Client: The target is a YCII-related domain-containing protein from Actinomycetes: MEYVVFYATDPTTAARIPEIYPRHREYLDAFAAEGGLLGIGPFDDPASNGSMAVFSSRERAEQFIARDPFVLEGIAHPSDIREWDALNYR

The starting minibinder is: NKHSGLIVVIIEIKNLKHKFFQKAIYKLSELLEKKTPSAEDQSLARIILSAAKLYFRKEAGVNDIEVDGDLIYFYFKKKKDATMAKLKYG

The two are predicted to dock like this:
């Protein structure tokens, strides 16, 4: 069972993305090193289409959202955490 | 051609009047000129370009943006918006 969060980009703060991105990236890398983040990335045209992240547990998804600089600065707005019971054809 | 029927206005990056986006667009230009860009470089470039597109669409009616060297290419659907951009940034 994977846990998925979709993010919508806030158009009123999007100009600050380049300023905040280094903090977001540092946070992302540190969080990923502790495990439980399976994937994260923007869709094409991420300011319009947003991004998503996939976690191994609800708890890890909640922890990620709580301290994500993009969430704290109001740049990205997370969806509810969605359960994804996917078939994996790797 | 994805820019077919669009009006182009070519602007020097130094003439942008937004300190966050001027710095961000210079960074974008640097990332696009890398011979061996990392996955991180490519992701940051897409994010900066997407943020600039969102901002300038709302501010000036820009339909699309490309960056090459010290130049930024604004593509417009409406001649009125292109004319205003020439006056503001030209």
């Amino acid at each position: 069972m994977e846990y998925v969060v979709f993010y919508a980009t806030d158009p009123t703060t999007a100009a600050r993305i380049p300023e905040i991105y280094p903090r977001h990236r540092e946070y992302l890398d540190a969080f990923a090193a502790e495990g439980g983040l399976l994937g994260i990335g923007p869709f094409d045209d991420p300011a319009s289409n947003g991004s998503m992240a996939v976690f191994s547990s609800r708890e890890r998804a909640e922890q990620f959202i709580a301290r994500d600089p993009f969430v704290l600065e109001g740049i990205a707005h997370p969806s509810d955490i969605r359960e994804w019971d996917a078939l994996n054809y790797r | 051609n994805k820019h077919s029927g669009l009006i182009v206005v070519i602007i020097e990056i130094k003439n942008l009047k937004h300190k966050f986006f001027q710095k961000a667009i210079y960074k974008l230009s640097e990332l696009l000129e890398k011979k061996t860009p990392s996955a991180e470089d490519q992701s940051l470039a897409r994010i900066i370009l997407s943020a600039a597109k969102l901002y300038f669409r709302k501010e000036a009616g820009v339909n699309d943006i490309e960056v090459d060297g010290d130049l930024i290419y604004f593509y417009f659907k409406k001649k009125k918006d292109a004319t205003m951009a020439k006056l503001k940034y030209g």

Consultant: Every structure and outcome here is a computed prediction, and none is measured.

Client: The first trial pairs F21D with L54F. Binder Phe21, on helix 1, rests on target Ala15, and binder Leu54, on helix 2, on target Pro11 and Ala47. Is the variant predicted to bind less or more avidly than the start?

Consultant: Less avidly, so the start remains the incumbent. No reliable bound arrangement emerges. A charged aspartate probably suits the nonpolar alanine poorly, but either swap could be responsible.

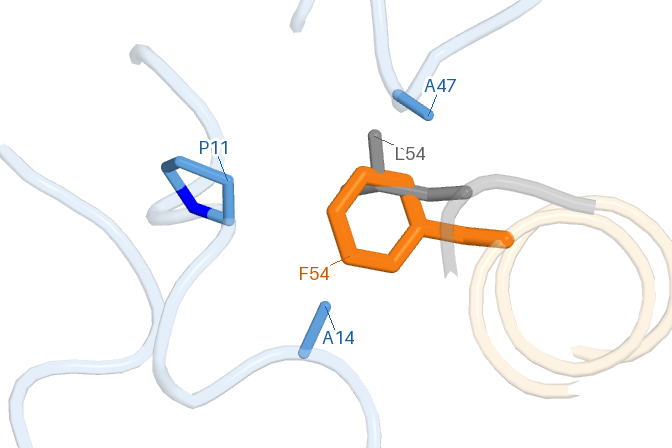
L54F near target Pro11, Ala14 and Ala47, with the old side chain gray, the new one orange and target residues blue. In every panel, a dashed line is a polar contact in that particular model; a bond that most other predictions lack is treated as absent in the text.

Client: Next come E40K and A51S, on helix 2. Binder Glu40 forms a salt bridge with target Arg25, while binder Ala51 grazes target Ala14, Ile17 and Ala47. Does the variant lose or gain affinity?

Consultant: It loses predicted affinity, and its placement is uncertain. Lysine may repel the arginine, or serine may be too polar for its surroundings.

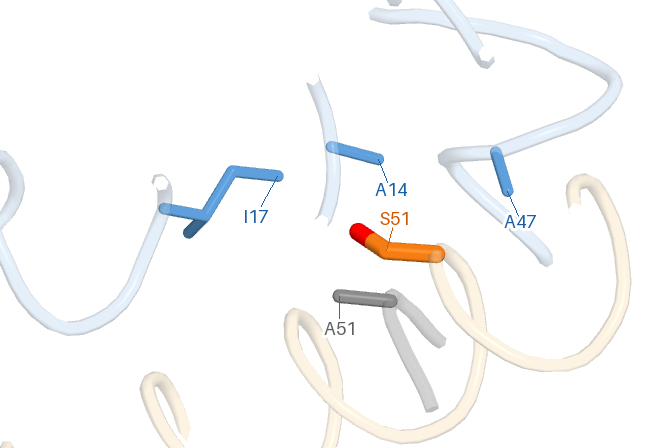
A51S beside target Ala14, Ile17 and Ala47.

Client: Binder Ser43, on helix 2, brushes target Tyr21 and Pro42. What is the net effect of S43W on binding?

Consultant: Essentially none is predicted, so the incumbent stays. Tryptophan lies against target Tyr21, His24 and Pro42, but the added contact brings no evident benefit.

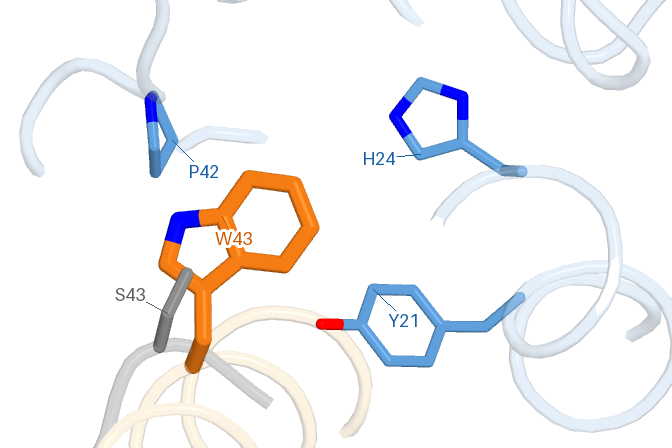
S43W with target Tyr21, His24 and Pro42.

Client: F21L replaces the binder ring on target Ala15, and R57A trims a helix 2 arginine with no stable partner. Does the pair retain, exceed or fall short of the incumbent's binding?

Consultant: It is predicted to fall short, with no dependable docking. Leucine may cover the alanine less well than a ring, though this trial cannot separate the swaps.

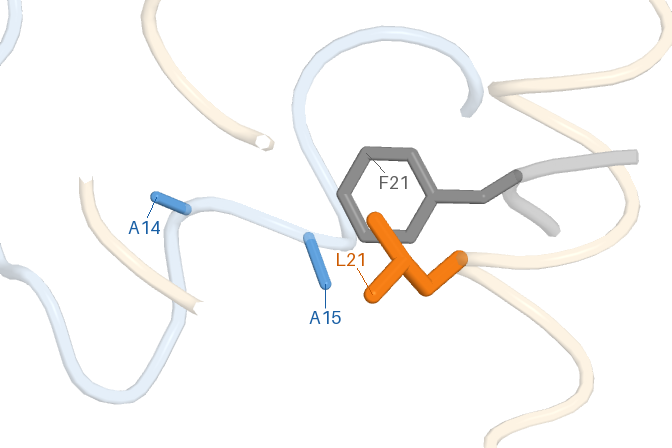
F21L beside target Ala14 and Ala15.

Client: L54R alone changes the binder leucine on target Pro11 and Ala47. Is it expected to enhance or reduce affinity?

Consultant: It is expected to reduce it. The binder finds no convincing position, plausibly because a charged side chain is a poor match for that nonpolar patch.

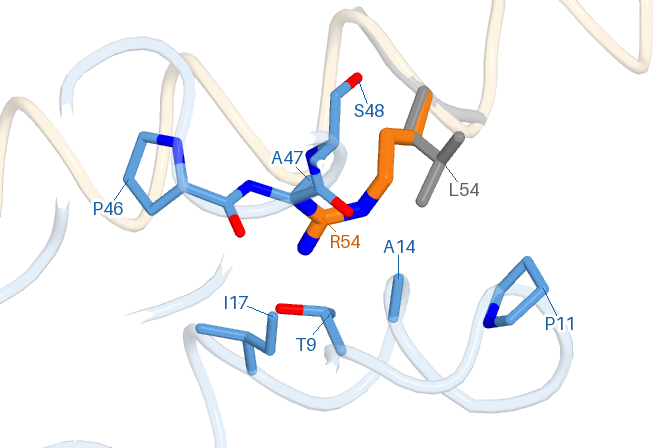
L54R laid onto the earlier design's pose, near target Pro11, Ala14, Pro46 and Ala47.

Client: Now F20E with F21W. Binder Phe20 skims target Ala15 and Glu19, and its neighbor Phe21 sits on that same alanine. Does this variant bind less or more avidly?

Consultant: Far more avidly in the prediction, and it becomes the incumbent. Binder Trp21 spans target Ala14 and Ala15, while binder Glu20 leans on target Arg16, though close to the like charge of target Glu19. The broader ring may bury the alanines better, but either swap could supply the gain.

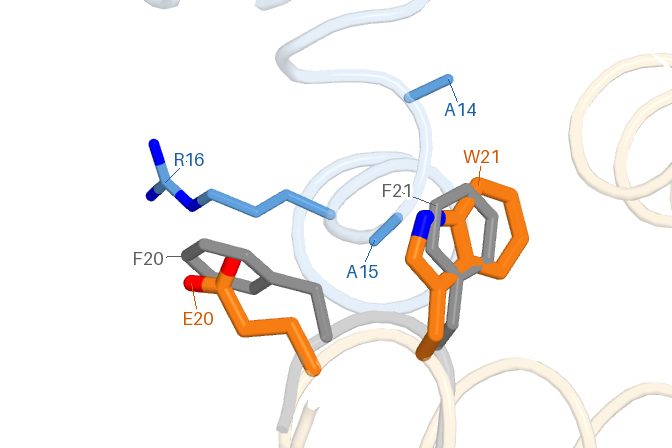
F20E and F21W by target Ala14, Ala15 and Arg16, with the old binder laid onto the new pose.

Client: L44S and L54W replace helix 2 leucines that now contact target Tyr21 and Ala47, respectively. Is affinity lost or gained?

Consultant: Much predicted affinity is lost, and no trustworthy complex forms. Serine probably strips nonpolar cover from the tyrosine, and tryptophan may be too bulky for its site.

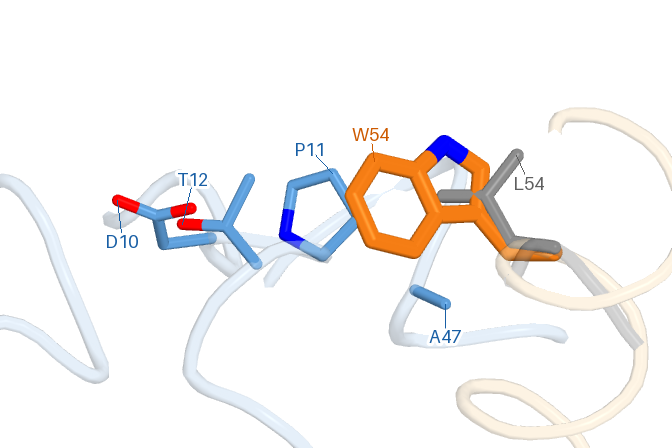
L54W laid onto the earlier design's pose, near target Asp10, Pro11, Thr12 and Ala47.

Client: Binder Ala24, on helix 1, nestles against target Ala15 and Pro18, and binder Lys58, on helix 2, just reaches target Pro11. What is the net effect of A24Y with K58F?

Consultant: A net loss in modelled binding. The new tyrosine keeps only target Pro18, and the phenylalanine meets target Pro11 and Thr12. The binder shifts, gaining some contacts but pulling its Trp21 off target Ala14. Tyrosine may need more room than alanine leaves.

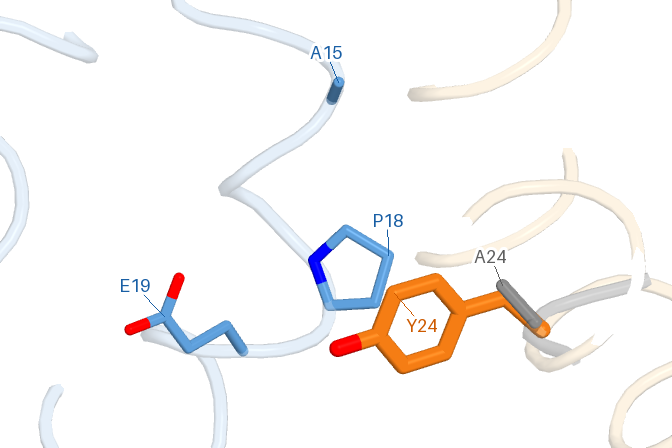
A24Y near target Ala15, Pro18 and Glu19, with the old binder laid onto the new pose.

Client: On helix 2, binder Ala39 has no lasting target contact, and binder Leu54 touches target Ala47. Does A39F with L54Y retain, exceed or fall short of the incumbent's binding?

Consultant: It roughly retains the predicted binding and is not carried forward. The phenylalanine also finds no steady partner, while the tyrosine covers target Pro11 and Ala47, so a ring seems tolerable there.

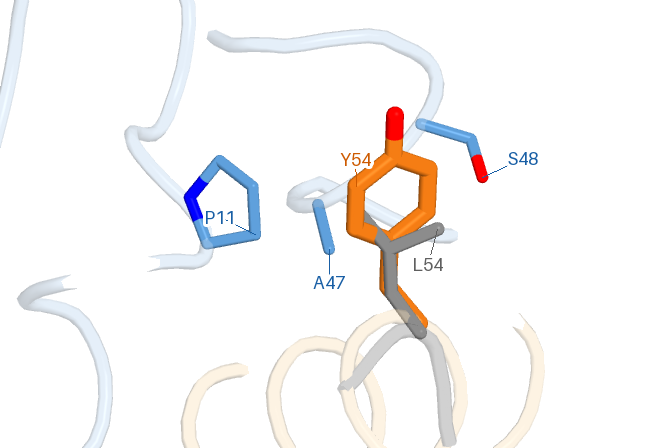
L54Y with target Pro11, Ala47 and Ser48.

Client: Binder Glu40 now hydrogen-bonds to target Tyr21 and pairs with target Arg25. Is E40N expected to enhance or reduce affinity?

Consultant: It is expected to do neither, so glutamate stays. Asparagine hydrogen-bonds to the arginine, which may offset losing the salt bridge and tyrosine contact.

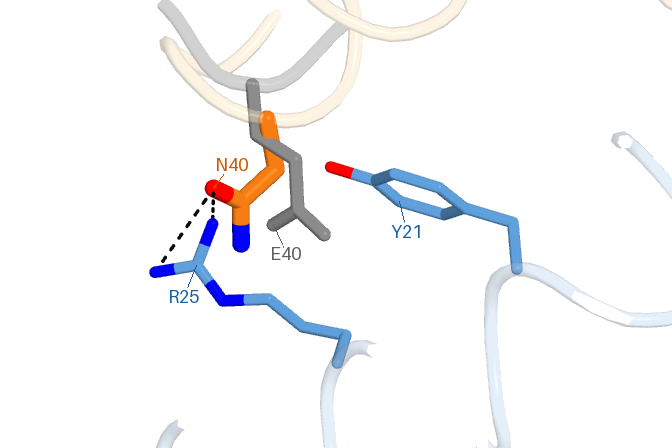
E40N beside target Tyr21 and Arg25.

Client: K58I replaces the binder lysine that grazes target Pro11. Does the variant bind less or more avidly?

Consultant: More avidly, by prediction, making it the incumbent. Isoleucine settles against the proline, whose nonpolar ring likely favors a hydrocarbon partner over a flexible, charged one.

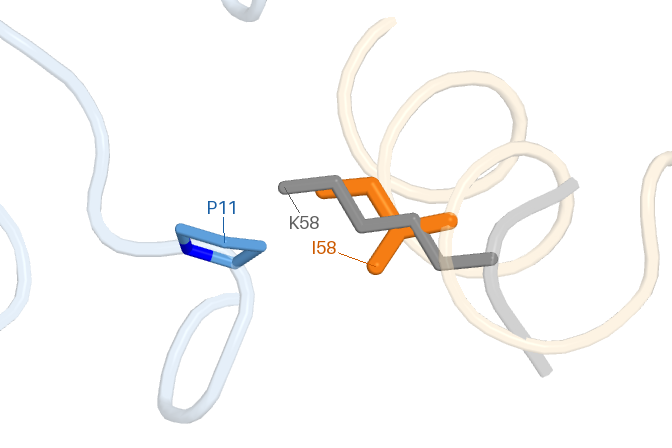
K58I next to target Pro11.

Client: Next are S50H and R57Y. Binder Ser50, on helix 2, touches target Pro46 and hydrogen-bonds to the target's Asp45 and Ala47 backbone. Binder Arg57 skims target Ser48. Is affinity lost or gained?

Consultant: Computed affinity drops sharply. Histidine bonds instead to the backbone of target Phe43 and Gly50, and the tyrosine makes no consistent contact. The binder moves, and its Leu54 leaves target Ala47. The small serine probably fits a polar niche that histidine cannot, though neither swap is isolated.

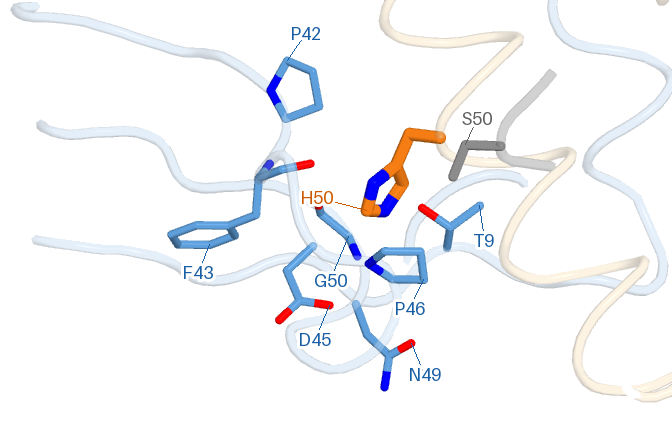
S50H among target Phe43, Asp45, Pro46 and Gly50.

Client: Binder Glu40 lies against target Tyr21 and Arg25, and binder Leu44 against the same tyrosine. What is the net effect of E40W with L44F?

Consultant: A large net loss in predicted binding. Both positions keep their partners and the phenylalanine adds target Pro18, while binder Ala24 loses target Ala15. Crowding is possible, but the contacts hardly explain so big a drop.

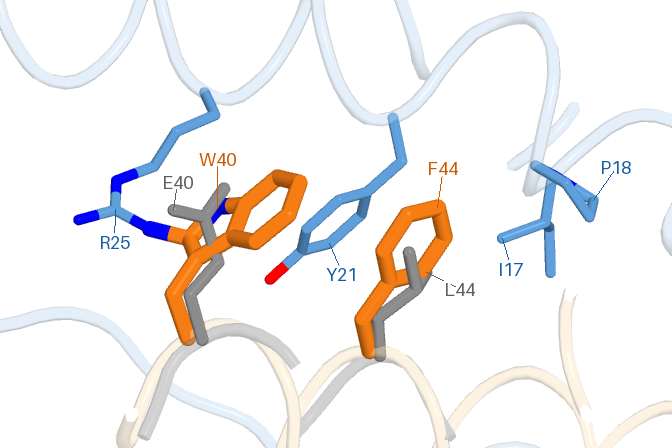
E40W and L44F with target Ile17, Pro18, Tyr21 and Arg25.

Client: W21V replaces the binder ring over target Ala14 and Ala15, and E40D shortens the acid beside target Tyr21 and Arg25. Does the pair retain, exceed or fall short of the incumbent's binding?

Consultant: It is predicted to fall far short. Aspartate forms a salt bridge with the arginine, but valine scarcely reaches target Ala15, which binder Ala24 also loses. Uncovering the alanines is the likelier cause.

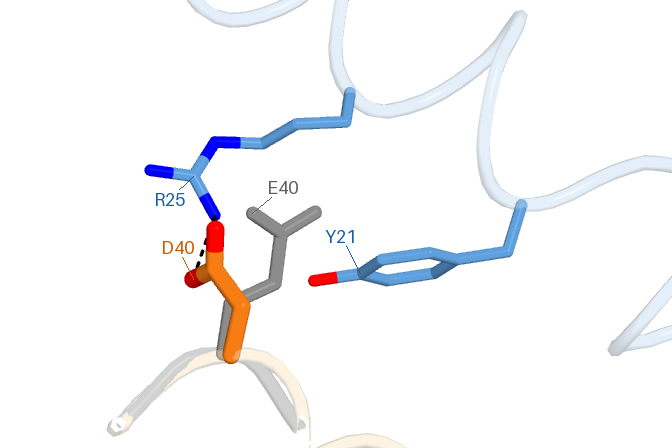
E40D beside target Tyr21 and Arg25.

Client: R57A now comes alone, removing the binder arginine that brushes target Ser48. Is it expected to enhance or reduce affinity?

Consultant: Neither is expected, and the incumbent stands. Alanine has no regular target contact. The arginine looks dispensable, which points to F21L in the earlier paired loss, albeit in a different background.

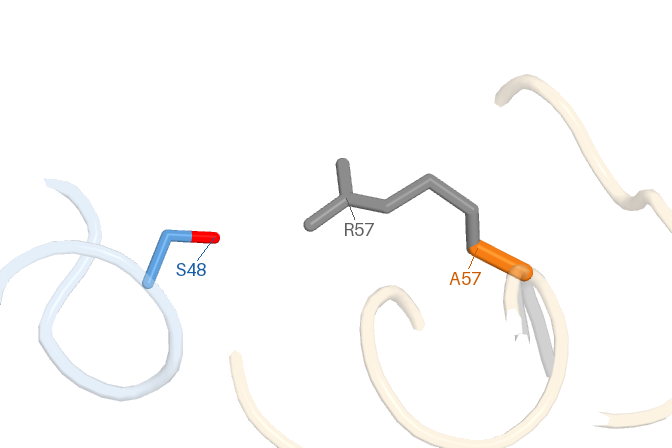
R57A near target Ser48.

Client: E40D is now paired with S43L. Binder Glu40 rests on target Tyr21 and Arg25, and binder Ser43 only grazes target Pro42. Does this variant bind less or more avidly?

Consultant: It is predicted to bind more avidly and becomes the incumbent. Aspartate hydrogen-bonds to the tyrosine and forms a salt bridge with the arginine, while leucine sits against the proline. Better polar geometry and added nonpolar contact may both help.

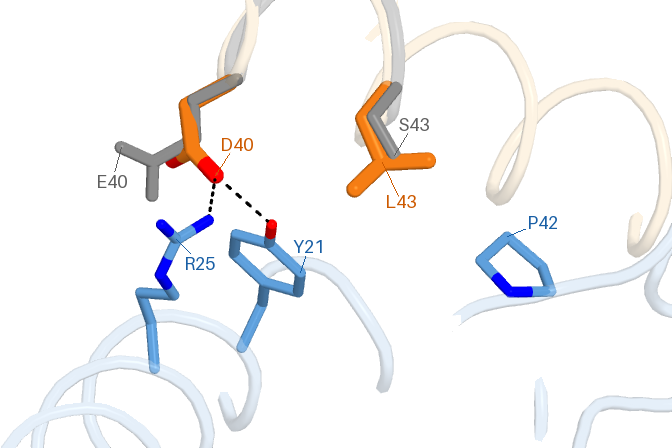
E40D and S43L with target Tyr21, Arg25 and Pro42.

Client: Which design ranks best overall?

Consultant: That one, with predicted binding far above the start. It carries F20E, F21W, E40D, S43L and K58I: NKHSGLIVVIIEIKNLKHKEWQKAIYKLSELLEKKTPSADDQLLARIILSAAKLYFRIEAGVNDIEVDGDLIYFYFKKKKDATMAKLKYG

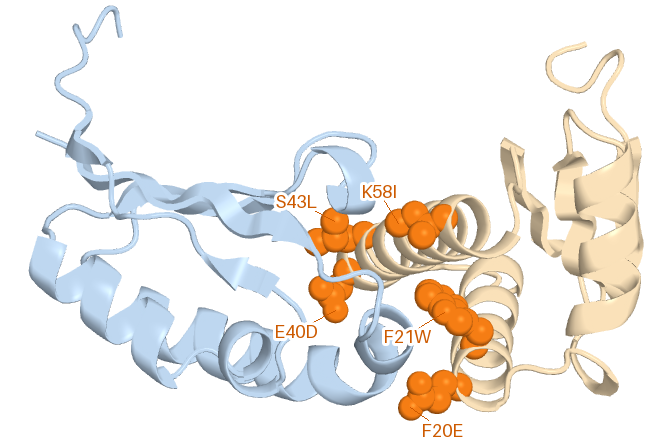
The whole final complex, with the target pale blue, the binder pale orange and side chains that differ from the start as orange spheres.

Client: What does this target want from a binder?

Consultant: The predictions favor nonpolar cover for its alanines and prolines. On binder helix 1, that means a broad ring at 21 over target Ala14 and Ala15, and probably a small residue at 24. On helix 2, they favor aliphatic side chains: Leu43 on target Pro42, Leu44 on target Tyr21, and Leu54 and Ile58 around target Pro11. Binder Ile47 and Ile48 cover target Ile17 and Pro18, though no trial varies them.

They also favor two compact polar anchors: aspartate at binder position 40 for target Tyr21 and Arg25, and serine at 50 for the target's Asp45 and Ala47 backbone. They argue against arginine at binder position 54 and, less firmly because the swaps come paired, against shrinking 21, a positive charge at 40, a polar residue at 44, or bulky rings at 24, 40, 44 and 50.